# Substitutions in a minibinder against a class D sortase

The binder covers a surface of a bacterial class D sortase made of a short helix, its flanking loops, neighbouring strands and a separate loop alongside. This patch mixes hydrophobic side chains with charged groups and exposed backbone. The binder is a helical miniprotein of 73 residues that meets it mainly through helices 3 and 4.

Target sequence: MKENIVFEIPSLGIKVPVLEGTDAKALQVSAGHFEGTGSLGHGNYCIAGHNSTIYAEIFNELDQIQIGDEMYLFDTDEKRTKYTYVVTEYKTVKPSDTWVLNDFGDDRLTVISCTDDGEYRQVVVGMLK

Starting binder: MSEKTREVYEFLDEQGVYSEEVLEEFFEELDKRGIELSDESLEAIREQSEKLKGDSELAKNFLKNVVFFAQDL

All structures and all gains or losses in binding described here come from computation, and none has been checked by experiment. Each candidate is made from, and compared with, the best design so far, called the parent. Substitutions are always in the binder.

## Glu40→Trp/Asn65→Val

Glu40, in helix 3, rests against the target's Trp99. Asn65, in helix 4, touches target Phe34 and hydrogen-bonds to the backbone of target Glu35. The candidate is predicted to bind far worse, and the starting design remains the parent.

No reliable placement of the binder emerges. Valine cannot make asparagine's side-chain hydrogen bond, and tryptophan adds considerable bulk, so either could be responsible.

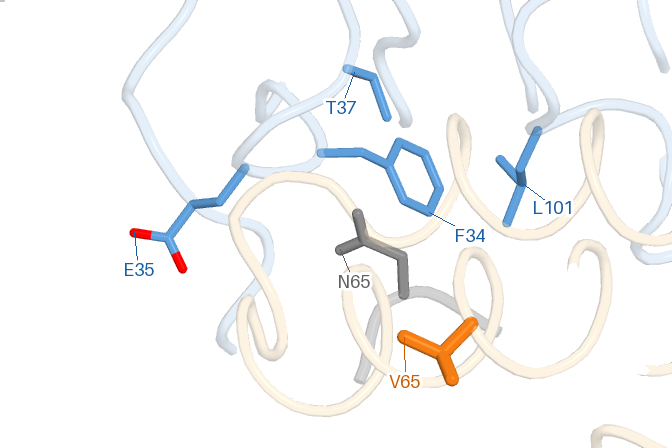
Asn65→Val laid onto the parent's pose near target Phe34 and Glu35, with the old side chain gray, the new one orange and target residues blue. These views use one predicted model apiece and draw its polar contacts as dashes; the text follows the consensus of the predictions, so the two can differ.

## Leu37→Arg/Ala44→Tyr

Leu37 lies in the loop before helix 3, against target Ser96. Ala44, within that helix, touches target Trp99 and makes a backbone hydrogen bond to target Asn102. This pair scores far below the parent and is dropped.

The modelled complex is too uncertain to show contacts. Tyrosine may be too large for a spot where the helix runs close to the target, but its effect cannot be separated from the arginine's.

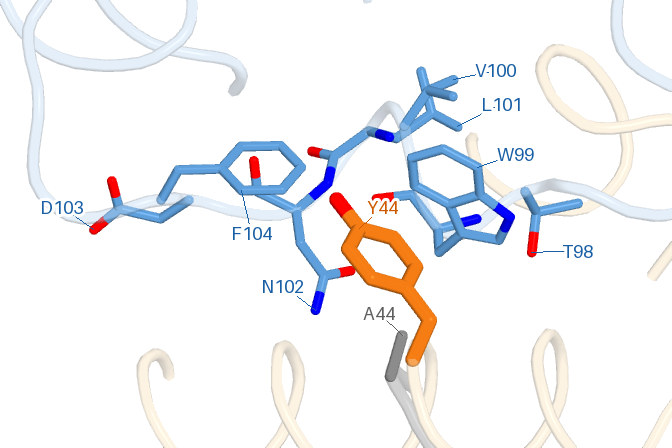
Ala44→Tyr laid onto the parent's pose, beside the target stretch from Thr98 to Phe104.

## Ala44→Gly/Phe69→Trp

Ala44 sits against target Trp99 and Asn102. Phe69, in helix 4, occupies a pocket lined by the target's Pro95, Asp97, Thr98, Val100, Leu101, Ile112 and Arg121. Predicted binding is greatly reduced, and the parent stays.

There is no dependable pose to inspect. One plausible reading is that tryptophan's fused rings overfill the pocket, though the glycine arrives in the same step.

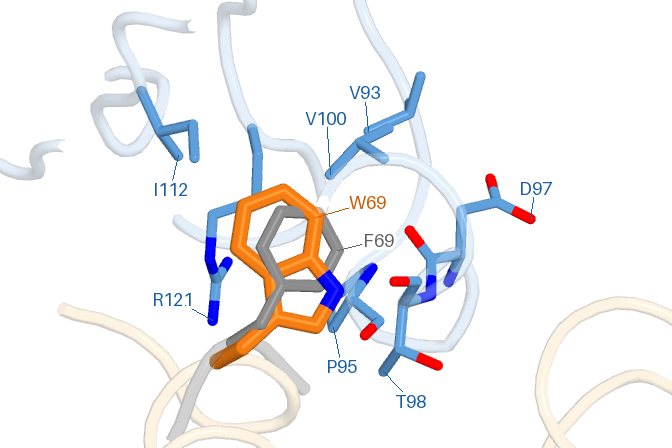
Phe69→Trp among target residues including Pro95, Val100, Ile112 and Arg121.

## Phe69→Asp/Gln71→Ile

Phe69 fills the pocket just described, while nearby Gln71 only grazes target Arg121. The candidate underperforms in silico by a wide margin and is set aside.

Again the binder cannot be placed with confidence. Putting a short, charged side chain in a largely hydrophobic pocket is the likelier cause, although isoleucine may contribute.

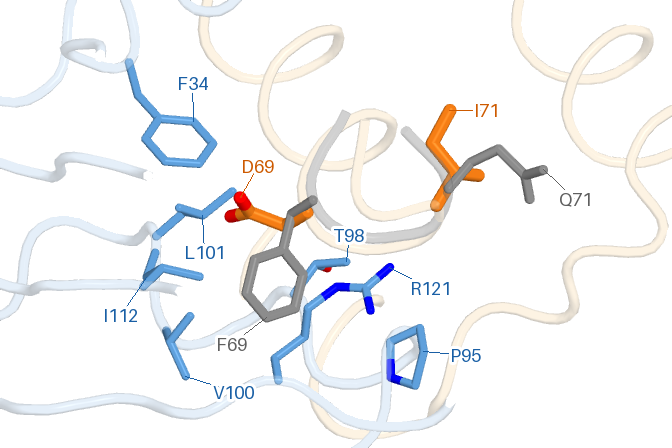
Phe69→Asp/Gln71→Ile laid onto the parent's pose, with target Phe34, Leu101, Ile112 and Arg121.

## Glu40→Lys/Leu58→Arg

Glu40 contacts target Trp99, and Leu58, in helix 4, lies against target Gly36. This candidate is predicted to bind more tightly and becomes the parent.

Lys40 still rests on Trp99. Arg58 hydrogen-bonds to the backbone of Gly36 and forms a salt bridge with target Asp103, which also gains a hydrogen bond from binder Gln48. Added positive charge probably suits this acidic part of the target, but neither substitution can be credited alone.

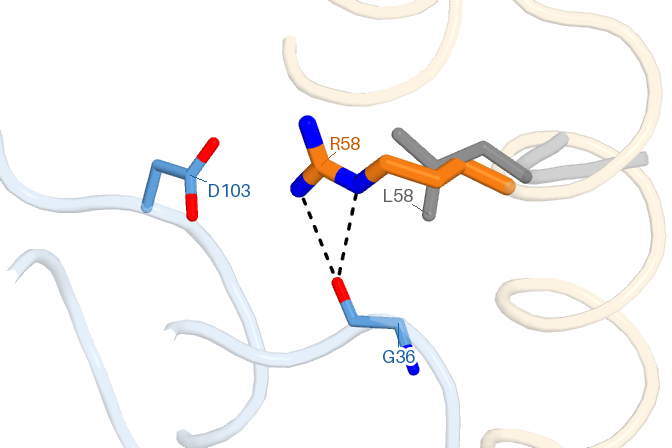
Leu58→Arg with target Gly36 and Asp103.

## Gln71→Gly

Gln71, near the end of helix 4, makes only marginal contact with target Arg121. The glycine variant scores above the parent and is carried forward.

Gly71 is just as peripheral, so the contacts do not explain the gain. Glycine might let the end of the helix settle more comfortably.

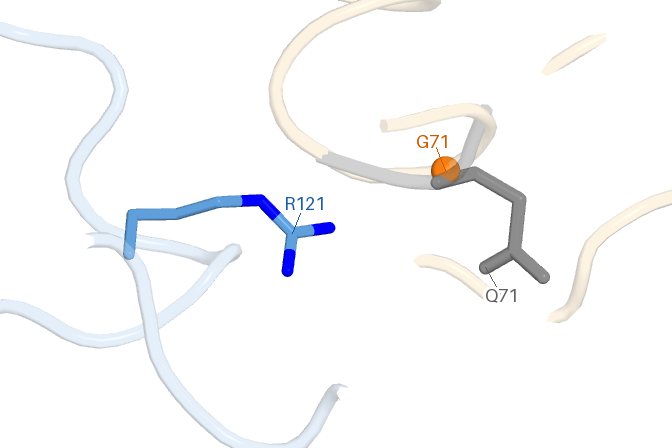
Gln71→Gly beside target Arg121.

## Gln48→Glu

Gln48, in helix 3, lies against target Asn102 and Asp103, hydrogen-bonding to both the backbone and side chain of the latter. Predicted binding is essentially unchanged, and glutamine stays.

Glu48 keeps the Asn102 contact and the bond to the Asp103 backbone. The bond to that side chain disappears, as does binder Arg58's salt bridge, suggesting that neither is essential.

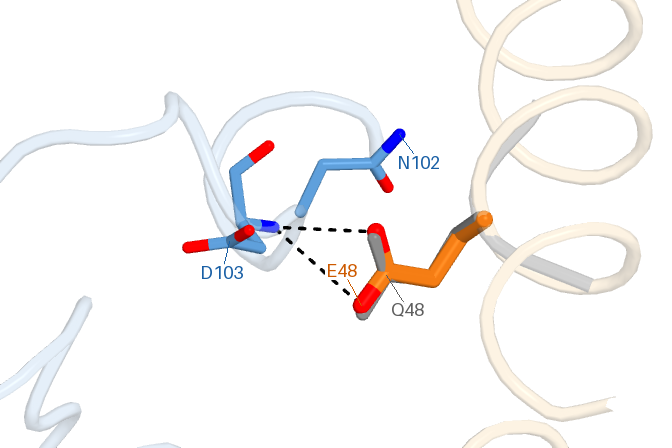
Gln48→Glu with target Asn102 and Asp103.

## Phe69→Tyr

Phe69 sits in the target pocket, with its backbone hydrogen-bonded to target Arg121. The candidate scores about level with the parent and is not adopted.

Tyr69 preserves these contacts and adds hydrogen bonds to the backbone of target Lys94 and Asp97. They may merely repay the cost of stripping water from the hydroxyl, leaving the ring to do the same work as before.

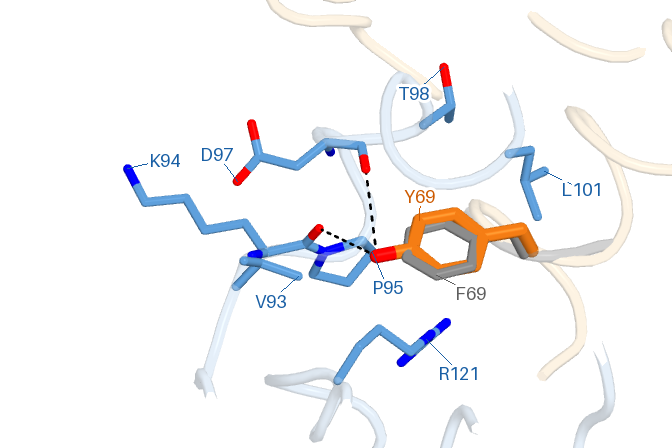
Phe69→Tyr among target Lys94, Pro95, Asp97 and Arg121.

## Ser41→Gly/Leu73→Asp

Ser41, in helix 3, hydrogen-bonds to the target backbone at Ser96, Thr98 and Trp99, and to the Thr98 side chain. The terminal Leu73 touches target Ile112, Ser113 and Arg121. The pair is predicted to bind more weakly and is discarded.

Gly41 retains only a backbone bond to Thr98, while Asp73 skims target Cys114, Thr115 and Asp116. Binder Ala70 loses its bond to Arg121, although binder Phe68 gains contact with target Ala48. Losing the serine hydroxyl, the leucine's hydrophobic contact or both could account for the decline.

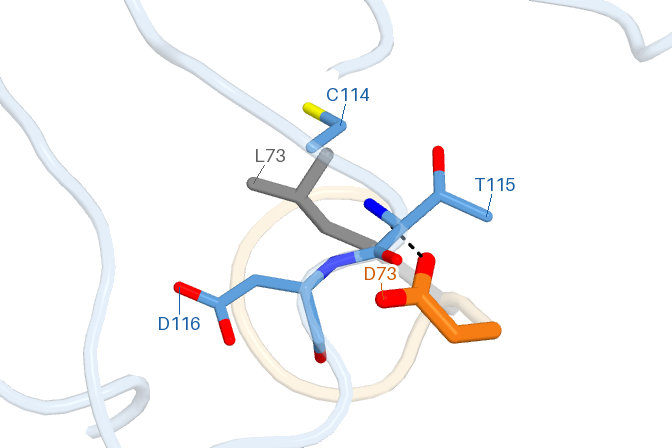
Leu73→Asp near target Cys114, Thr115 and Asp116, with the parent laid onto the new pose.

## Ala44→Gly/Phe62→Tyr

Ala44 touches target Trp99 and bonds through its backbone to target Asn102, which Phe62 of helix 4 scarcely reaches. Predicted binding is improved, and both substitutions pass into the parent.

Gly44 gives up the Trp99 contact but keeps the backbone bond. Tyr62 now lies against Asn102 and hydrogen-bonds to it, a plausible source of the gain, though it is not tested alone. Since glycine is accommodated here, tryptophan looks the likelier problem in Ala44→Gly/Phe69→Trp.

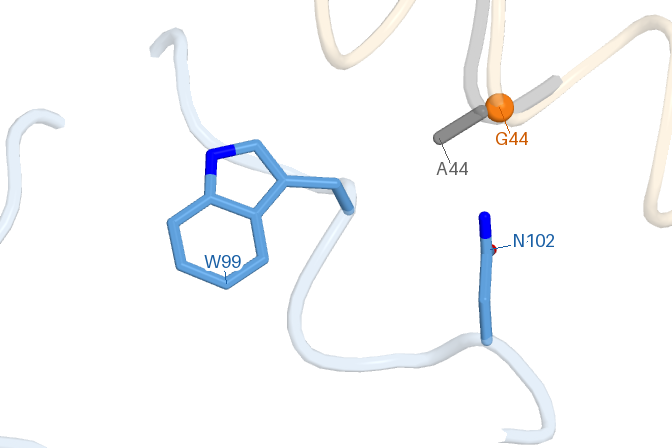
Ala44→Gly with target Trp99 and Asn102.

## Phe69→Glu

The ring of Phe69 spans the target pocket from Pro95 to Ile112 and Arg121. With glutamate there, the design is predicted to bind far more weakly, so phenylalanine stays.

Glu69 forms a salt bridge with Arg121 and still touches target Thr98 and Leu101, but loses target Pro95, Asp97, Val100 and Ile112. Binder Ser38 also loses its packing against target Ser96. A charge pair apparently cannot make up for a poorly filled pocket.

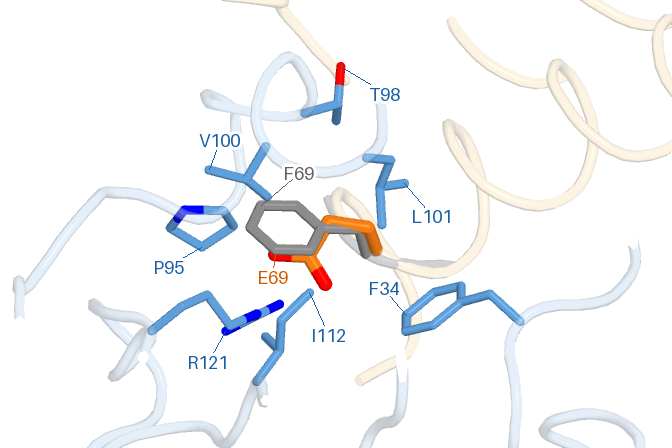
Phe69→Glu among target Pro95, Thr98, Leu101, Ile112 and Arg121.

## Leu37→Arg

In the current parent, Leu37 only brushes target Ser96 and Thr98. The candidate scores far below that parent and is not kept.

Arg37 finds no lasting partner on the target. Its neighbour Ser38 loses its hydrogen bonds and packing with target Ser96, which binder Ile35 and Ser41 touch instead. Leucine probably helps hold this loop in shape, so a residue can matter while making little contact itself. The same effect may have contributed in Leu37→Arg/Ala44→Tyr.

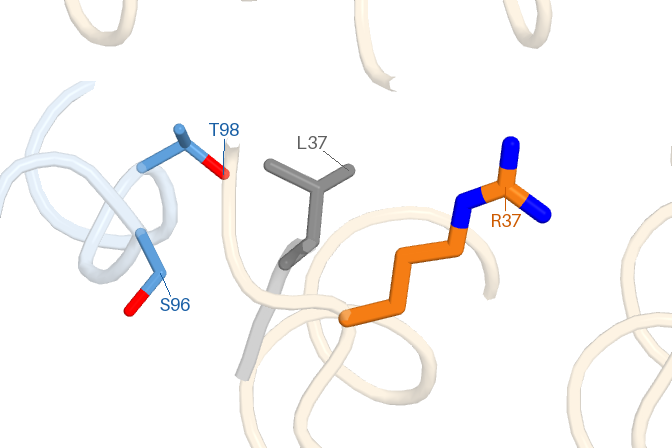
Leu37→Arg near target Ser96 and Thr98.

## Glu29→Gln/Phe68→Lys

Glu29, in helix 2, has no persistent contact with the target. Phe68, in helix 4, lies against target Thr22, Leu27 and Phe34. The candidate is predicted to bind about as well as the parent, which is retained.

Gln29 likewise stays out of the interface. Lys68 loses Leu27 but still touches Thr22 and Phe34, adding a hydrogen bond to the Thr22 backbone. Binder Leu73 trades target Ile112 for Ala48 and Cys114, and binder Gly44 loses its bond to target Asn102. These changes seem to balance.

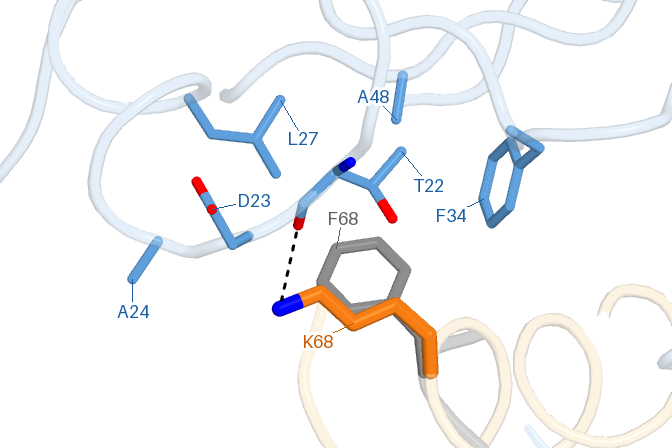
Phe68→Lys from the paired substitution, with target Thr22, Leu27 and Phe34.

## Phe68→Lys

Here Phe68, which covers target Thr22, Leu27 and Phe34, is replaced on its own. Predicted binding shows no clear change, and the parent keeps phenylalanine.

Lys68 makes the same contacts as in the previous candidate, and binder Leu73 moves from target Ile112 to Phe34, Ala48 and Cys114. Lysine's long hydrocarbon stem can probably stand in for part of the ring while its tip finds a polar partner.

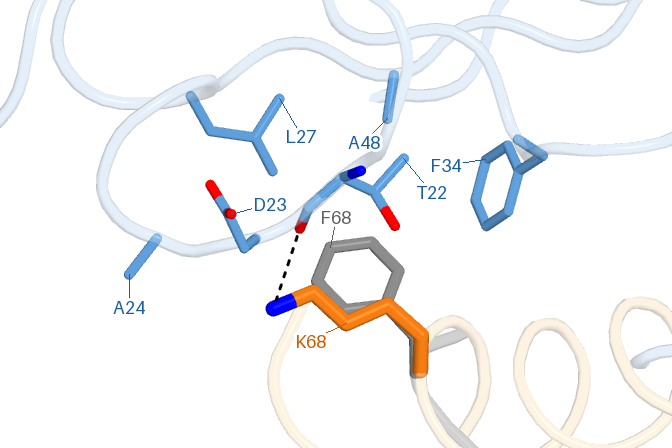
Phe68→Lys alone, with target Thr22, Leu27, Phe34 and Ala48.

## Gln48→Val

Gln48 reaches target Asn102 and hydrogen-bonds to target Asp103. The valine variant heavily underperforms the parent in silico and is dropped.

Val48 touches both residues but bonds to neither. In addition, binder Lys51 loses its bond to the Asp103 backbone, while Asn102 loses the bond from binder Gly44 and the packing from binder Tyr62. Since glutamate is tolerated, the position seems to need a long polar side chain that reaches the target backbone. Valine's branching may also suit the helix poorly.

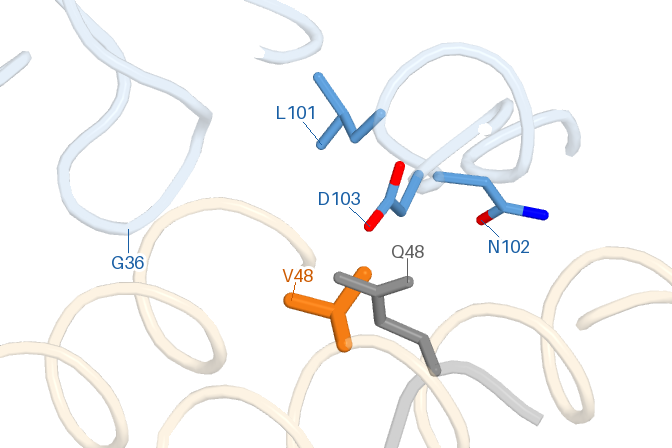
Gln48→Val with target Leu101, Asn102 and Asp103.

## Asn61→Glu/Phe69→Pro

Asn61, in helix 4, rests against target Glu35, and Phe69 occupies the pocket beside target Arg121. The pair is predicted to bind much worse, leaving the parent in place.

The binder shifts on the target. Glu61 has no stable contact, Pro69 only grazes Arg121, and binder Ser38 lets go of target Ser96, although binder Phe68 picks up target Ala48. Proline vacates the pocket and may distort the helix, while glutamate may be repelled by Glu35. Their shares of the loss are unknown.

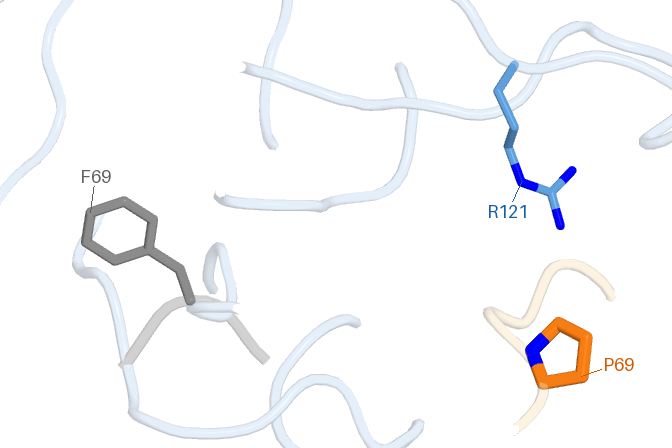
Phe69→Pro beside target Arg121, with the parent laid onto the new pose.

## Glu40→Lys/Ala44→Gly/Leu58→Arg/Phe62→Tyr/Gln71→Gly

The best design overall carries these five substitutions. It is predicted to bind far better than the starting binder, and its interface is modelled with confidence.

Final binder: MSEKTREVYEFLDEQGVYSEEVLEEFFEELDKRGIELSDKSLEGIREQSEKLKGDSERAKNYLKNVVFFAGDL

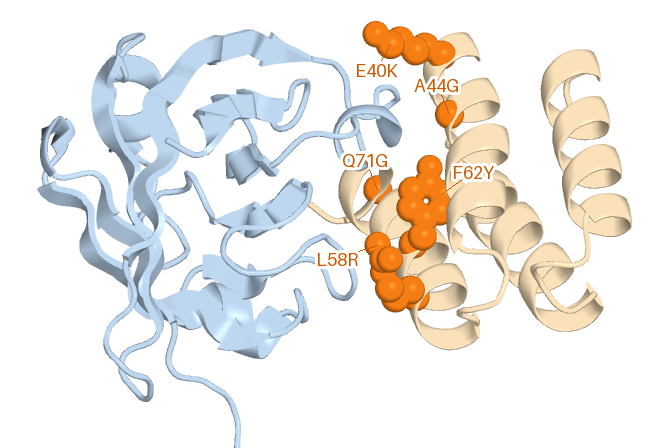
The whole final complex, with the target pale blue, the binder pale orange and side chains that differ from the start as orange spheres.

## What this target wants from a binder

The predictions favor a single aromatic ring, phenylalanine or tyrosine, at binder position 69, filling the pocket around target Pro95, Leu101 and Ile112. Position 68 is more forgiving and accepts phenylalanine or lysine.

Around that anchor, they favor polar groups that reach the target's exposed backbone. Binder position 48 takes glutamine or glutamate, and the best design keeps Ser38, Ser41 and Asn65, with Leu37 apparently supporting the loop and Leu73 covering a target strand. The evidence at positions 41, 65 and 73 comes only from paired substitutions, and Ser38 is untested.

Predicted binding also benefits from binder Lys40 with Arg58, from Gly44 with Tyr62, and from Gly71. In the final model Tyr62 bonds to target Asn102, and Arg58 holds the backbone of target Gly36 without its earlier salt bridge.

The predictions argue against glutamate at 69, valine at 48 and arginine at 37. On the weaker evidence of paired changes, they also discourage aspartate, proline or tryptophan at 69 and a bulky ring at 44.